The target is a Trigger factor C-terminal domain-containing protein from a Candidatus Moranbacteria bacterium, possibly a single domain of it: MNNVEEQKSADNIQEIIVKEFGFEDLTDESQKELIERMTESVIKRVLVDAYAKLSESNRKEFEEMMENIEEVEPDSIDGFLREKLTDYDGIIQEAVSDLKKHISESTSSKE

The starting design is a 93-residue minibinder: SRKERLIRLAIYFFDAWTNFSLKAEALALVSPEAAEAYVEEQVPRMDRKFERLEEALEEVEADEELDDGDERIIEFLRGLLESYREFRRRRRR

The site is mostly helical. The target offers hydrophobic side chains (Phe21, Phe23, Leu26, Leu34, Met38, Leu99, Ile103) alongside polar and charged ones (Ser30, Gln31, Arg37, Ser41, Lys44, Arg45, His102), and the binder meets them with helices 1 and 3. Every structure here is a computer model, and every effect on binding is predicted by scoring those models, not measured. Each design is compared with the baseline, the best so far.

## Design 1: T18S/I73V

What happens when T18S in helix 1 and I73V in helix 3 each remove a methyl group?

Result: Predicted binding is stronger, and both edits enter the baseline. Ser18 keeps the threonine's hydrogen bond to target Ser41, without the packing. Val73 reaches the same target residues as the isoleucine: Phe23, Leu26 and Gln31. Binder Asp15 also gains a salt bridge to target Arg37. Smaller side chains may let the helices settle closer, though neither edit can claim the credit alone.

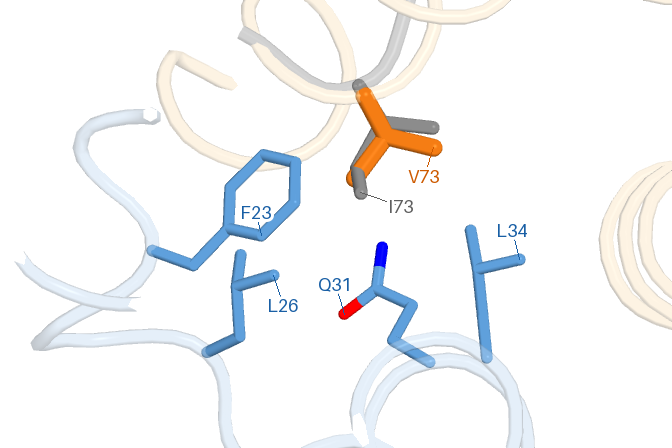
I73V beside target Phe23, Leu26, Gln31 and Leu34, with the old side chain gray, the new one orange and target residues blue. Throughout, dashed lines are the polar contacts of just the one model drawn; some don't hold up in repeat predictions, and the text doesn't count them.

## Design 2: F14V/N19Y

Can helix 1 trade one aromatic ring for another elsewhere, through F14V/N19Y?

Result: The design is predicted to bind far worse, and no reliable pose emerges. In the baseline, Phe14 lies against target Arg37, Met38, Ser41 and Leu99, while Asn19 hydrogen-bonds to target Lys44. Valine is probably too short to fill the ring's space, and tyrosine may be too large to replace the amide.

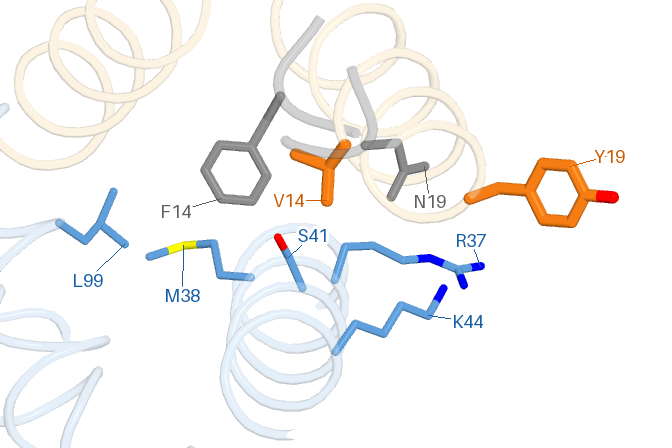
F14V/N19Y with target Arg37, Met38, Ser41, Lys44 and Leu99.

## Design 3: R72P/E82D

How does helix 3 respond to R72P/E82D?

Result: It yields a design that is inferior by the score. Arg72 rests on target Gly22 and Phe23 and pairs with Asp25; proline retains only Phe23, and may also strain the helix. Neither acid at binder position 82 holds a steady contact. Despite some gains elsewhere, Asp70 loses its hydrogen bond to target Gln31 and Val73 leaves target Phe23 and Leu26, suggesting a loosened start to helix 3.

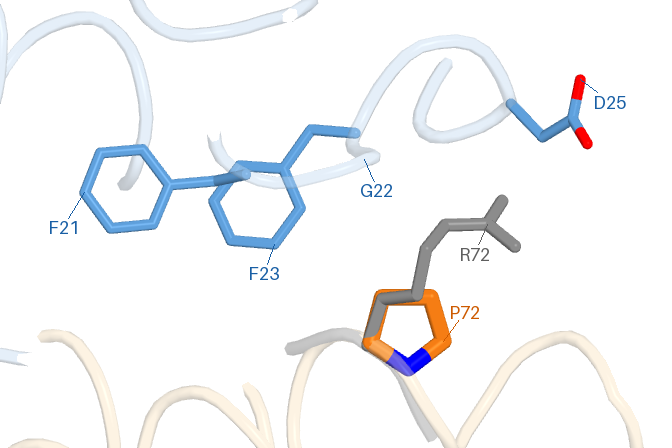
R72P with target Phe21, Gly22, Phe23 and Asp25.

## Design 4: L22F/R72Q

What about a ring in helix 1 and a neutral amide in helix 3, L22F/R72Q?

Result: Predicted binding is weaker. Binder Leu22 packs against target Lys44 and Arg45, whose long carbon stems can suit a hydrophobic partner, but phenylalanine finds no lasting contact. Gln72, like the proline, touches only target Phe23 and gives up the Asp25 salt bridge. Either loss could account for the decline.

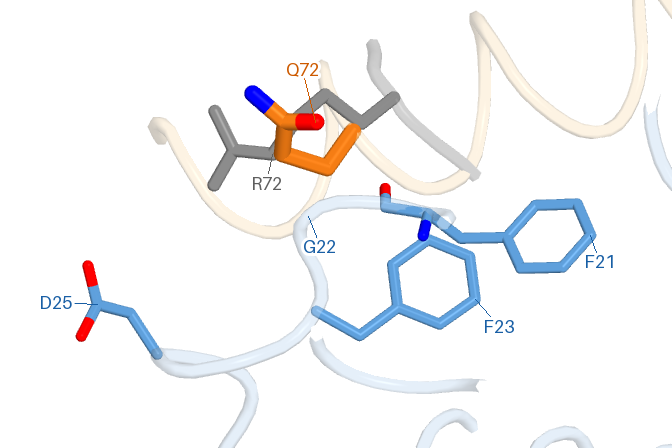
R72Q with target Phe21, Gly22, Phe23 and Asp25.

## Design 5: I7R

What does a positive charge do early in helix 1, as I7R?

Result: The design is far inferior by the score, and the model cannot place it with confidence. Ile7 sits against target Ser30 and Gln31. Polar neighbors might seem to invite arginine, but this lone edit suggests that the spot suits a compact hydrophobic side chain better than a long, charged one that needs water around it.

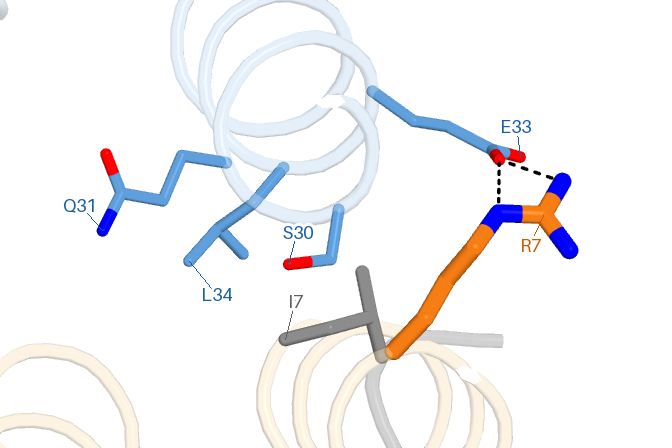
I7R with target Ser30, Gln31, Glu33 and Leu34.

## Design 6: D67T

Does D67T, in a binder loop, make a difference?

Result: This design is predicted to bind better and becomes the baseline. Neither Asp67 nor Thr67 touches the target steadily, so contacts do not explain the gain. Removing a negative charge might affect the acidic loop leading into helix 3, but that is conjecture.

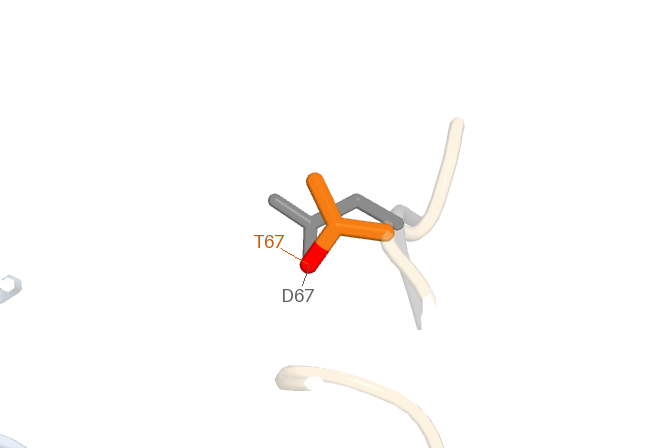
D67T, with no target residue near enough to draw.

## Design 7: N19D/E86R

What follows from N19D/E86R, which adds an acid to helix 1 and reverses a charge on helix 3?

Result: Predicted binding is weaker, and the pose shifts. Asp19 could in principle pair with target Lys44, yet here it drops the asparagine's hydrogen bond and forms nothing stable. Arg86 hydrogen-bonds to target Ser106, where glutamate had no steady partner. Meanwhile Asp70 parts from target Gln31, and Val73 from target Phe23 and Leu26, which may outweigh the new bond.

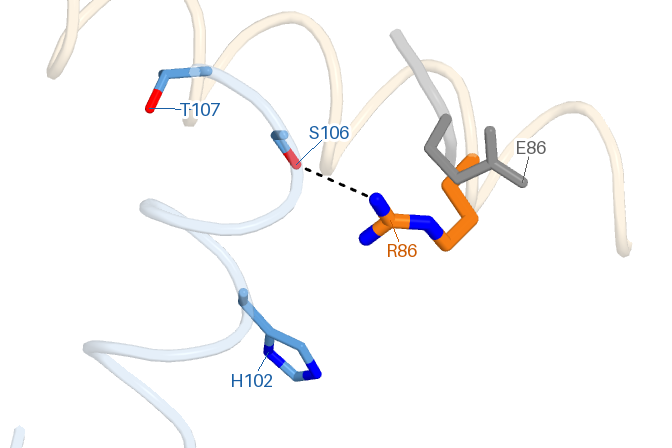
E86R with target His102, Ser106 and Thr107.

## Design 8: S18A/L80G

How does the binder take S18A/L80G, trimming a side chain on each contacting helix?

Result: It is predicted to bind far worse, with no trustworthy pose. Ser18 only grazes target Ser41 in this baseline, and Leu80 only grazes target Ile103, so lost contacts explain little. Glycine is a poor helix former, and removing the leucine may undermine the binder's own packing, although the two edits are not separated.

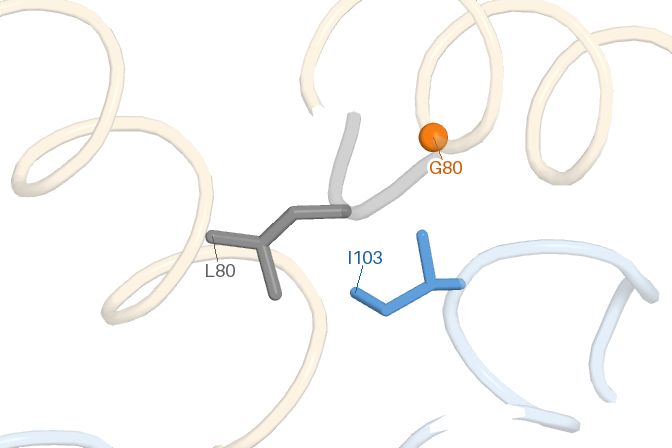
L80G with target Ile103.

## Design 9: E86R

What does E86R do by itself?

Result: Predicted binding is about unchanged, and the baseline stays. Arg86 now leans on target Ser106, while binder Ser83 loses its packing against target His102, perhaps an even exchange. The comparison points to N19D, alone or in combination, as the source of the decline in design 7.

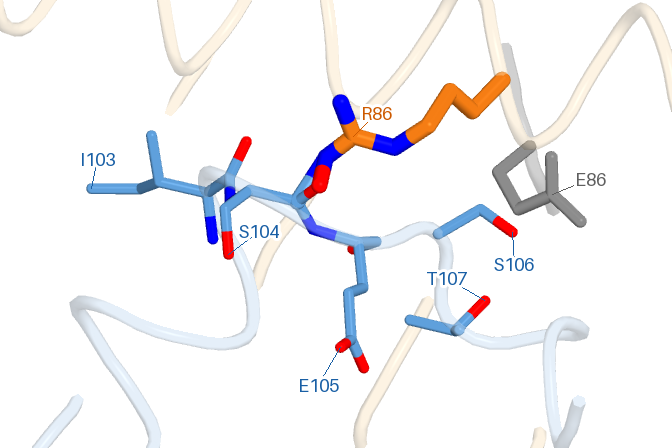
E86R with target Ile103, Ser104, Glu105, Ser106 and Thr107.

## Design 10: N19Q/F76W

Is there room for N19Q/F76W, two enlargements that keep similar chemistry?

Result: The design is far inferior by the score. Phe76 nestles among target Phe21, Phe23, Leu34, Met38 and Ile103; tryptophan keeps the last three but loses both aromatic partners. Gln19 fails to hold target Lys44. The pose moves, pulling Arg72 off target Gly22 and Phe23 and Asp70 off target Gln31. The larger ring plausibly pries helix 3 away, though the glutamine may contribute.

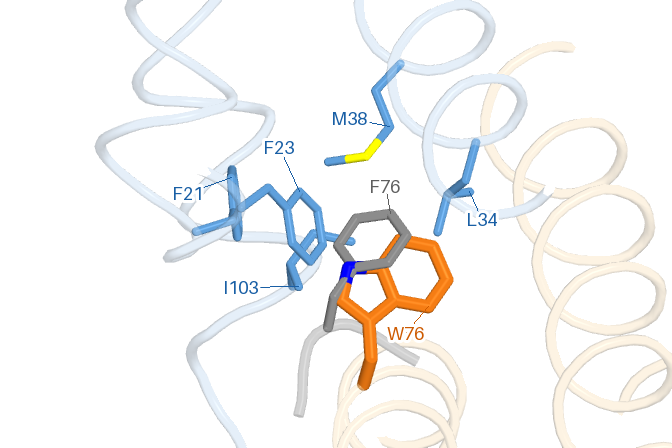
F76W with target Phe21, Phe23, Leu34, Met38 and Ile103.

## Design 11: D15Y/S18F

What if D15Y/S18F puts aromatic rings on successive turns of helix 1?

Result: Predicted binding is far weaker, and no dependable pose is found. Tyrosine removes the charge that pairs Asp15 with target Arg37. Phenylalanine puts a large ring where little Ser18 brushes target Ser41. A lost salt bridge and crowding between the helices are both reasonable explanations.

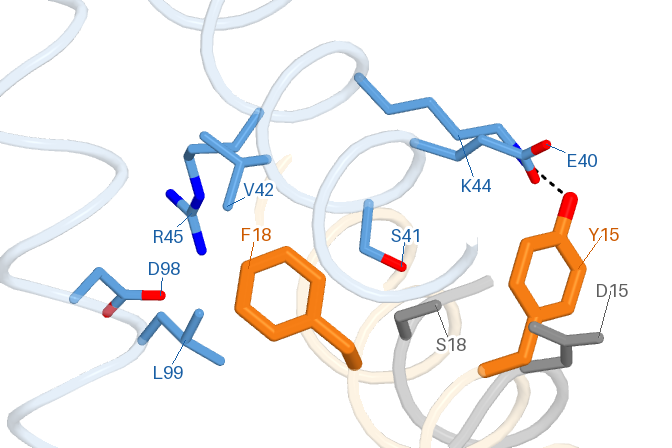
D15Y/S18F with target Glu40, Ser41, Val42, Lys44, Arg45, Asp98 and Leu99.

## Design 12: S21N/E86R

How does E86R fare alongside S21N in helix 1?

Result: The pair is superior by the score, and both edits are carried forward. This time Arg86 forms a salt bridge with target Glu105, a residue that glutamate would tend to repel. Binder position 21 has no steady target contact as serine or asparagine. The bridge is an appealing explanation, but E86R alone was neutral, so an indirect effect of Asn21 may matter.

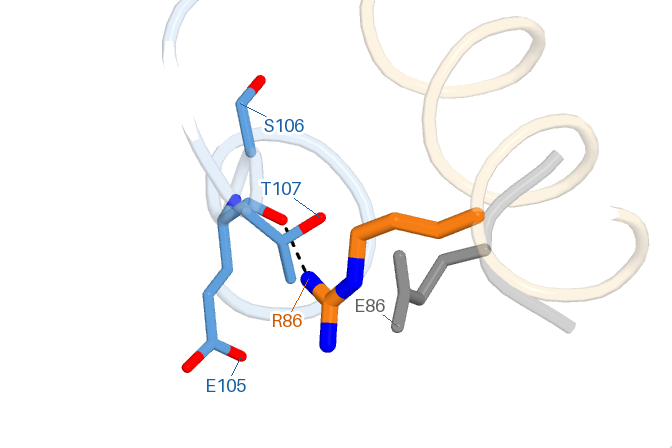
E86R with target Glu105, Ser106 and Thr107.

## Design 13: S1M/R86E

What happens when S1M/R86E changes the binder's first residue and restores glutamate at position 86?

Result: The design is about level by the score, so the baseline keeps Ser1 and Arg86. The bridge to target Glu105 disappears, as does the one between binder Arg72 and target Asp25. Position 1 stays clear of the target. Unless methionine compensates indirectly, these salt bridges seem to add little.

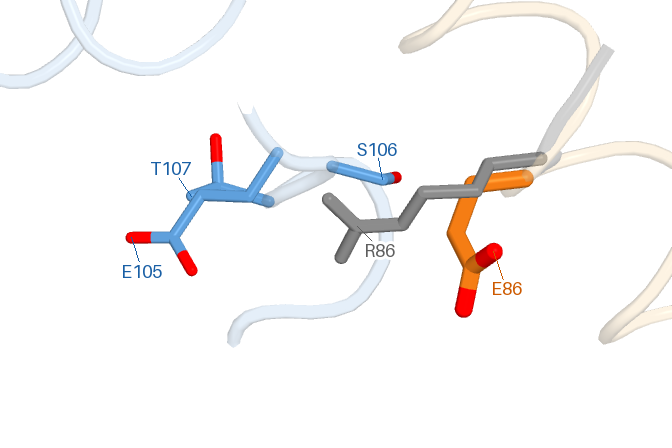
R86E with target Glu105, Ser106 and Thr107.

## Design 14: R72N/F76A

Can helix 3 work with the shorter side chains of R72N/F76A?

Result: This design is predicted to bind far worse and has no convincing pose. Alanine cannot fill the hydrophobic hollow that Phe76 occupies, and asparagine lacks the reach and charge that Arg72 brings to target Gly22, Phe23 and Asp25. Earlier designs replacing Arg72 fared less badly, which hints that the missing ring is the larger cost.

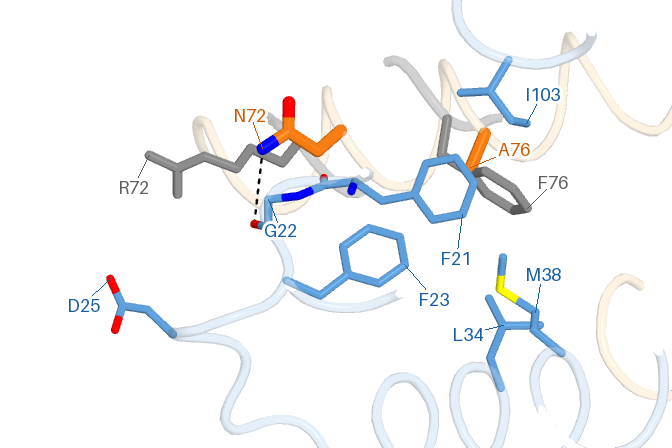
R72N/F76A with target Phe21, Gly22, Phe23, Asp25, Leu34, Met38 and Ile103.

## Design 15: Y12K/A24Y

What comes of Y12K/A24Y, removing one tyrosine from helix 1 and adding another?

Result: Predicted binding is stronger, and this becomes the baseline. Neither position holds a steady target contact before or after, and binder Ser18 even loses a hydrogen bond to target Ser41, one that comes and goes between models. The contacts leave the gain unexplained; an effect on the binder's own fold is possible.

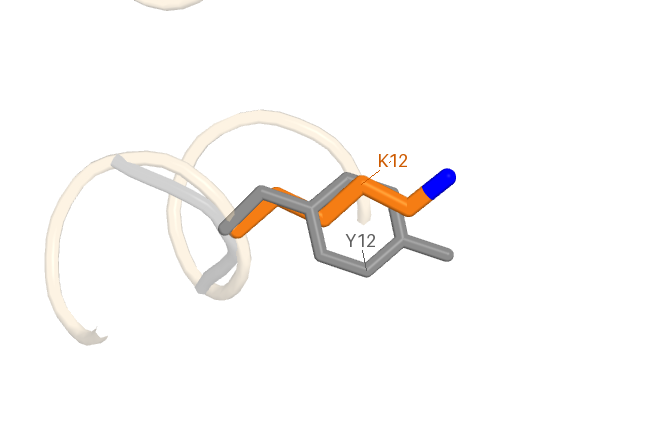
Y12K, with no target residue within drawing range.

## Design 16: E4H/D70F

What if E4H/D70F replaces acids near the starts of helices 1 and 3 with rings?

Result: The design is inferior by the score. Glu4 only skims target Ser30, whereas His4 hydrogen-bonds to target Asp28. Phe70 lies against target Gln31 but cannot accept the hydrogen bond that aspartate does. Binder Ile7 picks up target Leu34, while Phe76 loses it and Val73 loses target Gln31. The new contacts apparently do not repay the disturbance along helix 3.

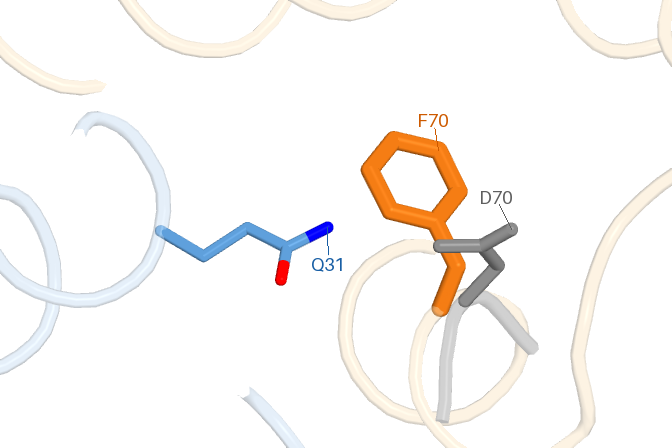
D70F with target Gln31.

## Design 17: S18G/L22I

How does helix 1 handle S18G/L22I?

Result: The binder is predicted to bind worse. Gly18 gives up serine's light touch on target Ser41 and may make the helix less stable. Ile22 keeps target Lys44 but loses Arg45. Since phenylalanine also lost contact here, leucine's particular shape may fit best, though each substitution came with a second edit.

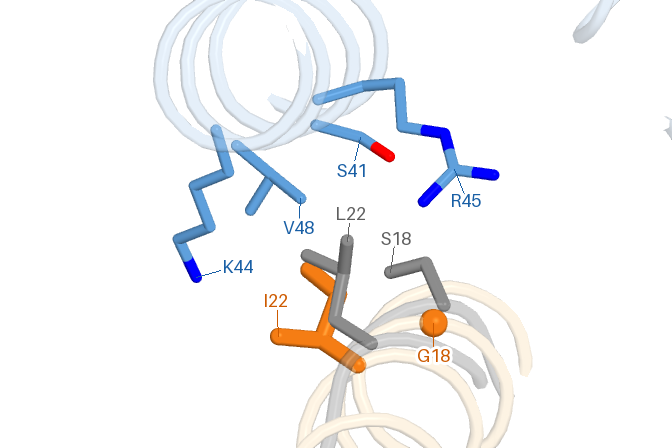
S18G/L22I with target Ser41, Lys44, Arg45 and Val48.

## Design 18: N19D/K23E

What does N19D/K23E do by making helix 1 more negative?

Result: Predicted binding is essentially the same, and neither edit is kept. Unlike in design 7, Asp19 forms a salt bridge with target Lys44, replacing asparagine's hydrogen bond. Binder position 23 remains out of contact, and Ser18 regains its bond to target Ser41. Aspartate can evidently serve in some settings, perhaps because one polar link simply substitutes for another.

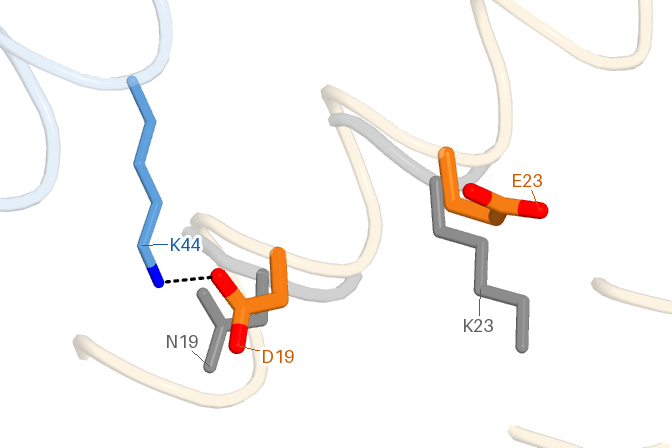
N19D/K23E with target Lys44.

## Design 19: A26L

What is the effect of A26L, a larger hydrophobic residue late in helix 1?

Result: Predicted binding is far weaker, with the binder's placement left uncertain. Ala26 has no steady target contact, so no lost interaction accounts for this. Leucine may crowd nearby target Val48 or the binder's own helices.

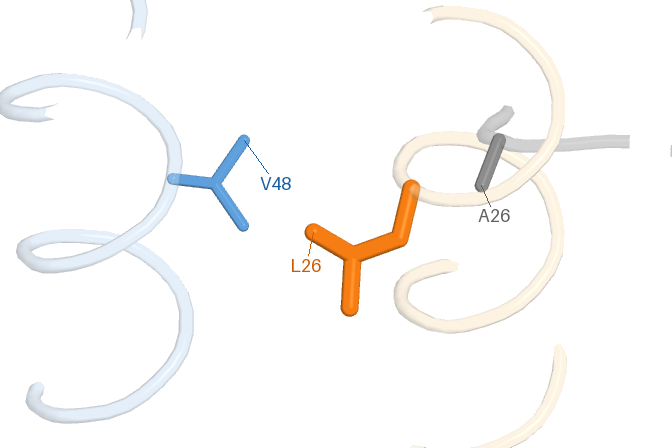
A26L with target Val48.

## What the target wants

The best design overall is design 15, which carries Y12K/T18S/S21N/A24Y/D67T/I73V/E86R. It is predicted to bind far better than the start, with a confidently modelled interface.

Its sequence is: SRKERLIRLAIKFFDAWSNFNLKYEALALVSPEAAEAYVEEQVPRMDRKFERLEEALEEVEADEELTDGDERVIEFLRGLLESYRRFRRRRRR

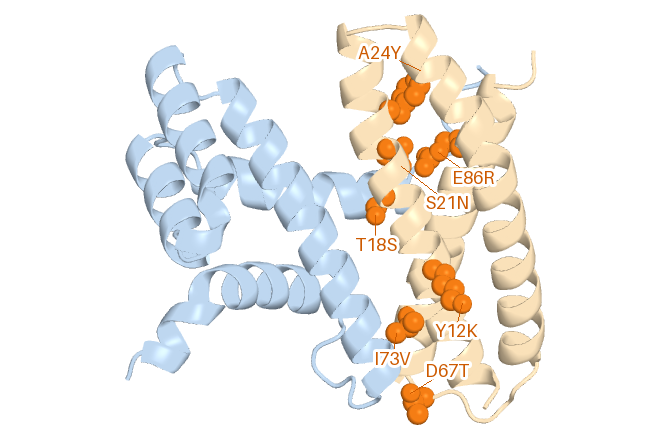
The final complex, with the target pale blue, the binder pale orange and side chains that differ from the start as orange spheres.

The predictions favor a hydrophobic center built on binder Phe14, against target Arg37, Met38, Ser41 and Leu99, and binder Phe76, among target Phe21, Phe23, Leu34, Met38 and Ile103. Aliphatic side chains extend it: Ile7 at target Ser30 and Gln31, Ile11 at Glu33, Leu34 and Arg37, Leu22 at Lys44 and Arg45, and Val73 at Phe23, Leu26 and Gln31.

Around this center they favor matched polar partners: Asp15 for target Arg37, Asn19 for Lys44, Asp70 for Gln31, and a long Arg72 along Gly22 and Phe23. Ser83 and Arg86 meet target His102, with Arg86 also reaching Glu105, though the arginine appears optional. Serine suits binder position 18, and alanine position 26.

The predictions argue against arginine at binder position 7 and leucine at 26, each tested alone. From paired edits, they also discourage shrinking either central phenylalanine, enlarging Phe76, putting rings at 15, 18, 19, 22 or 70, and placing glycine or proline in the contacting helices. Several gains involve residues with no steady target contact, so the rest of the binder deserves attention too.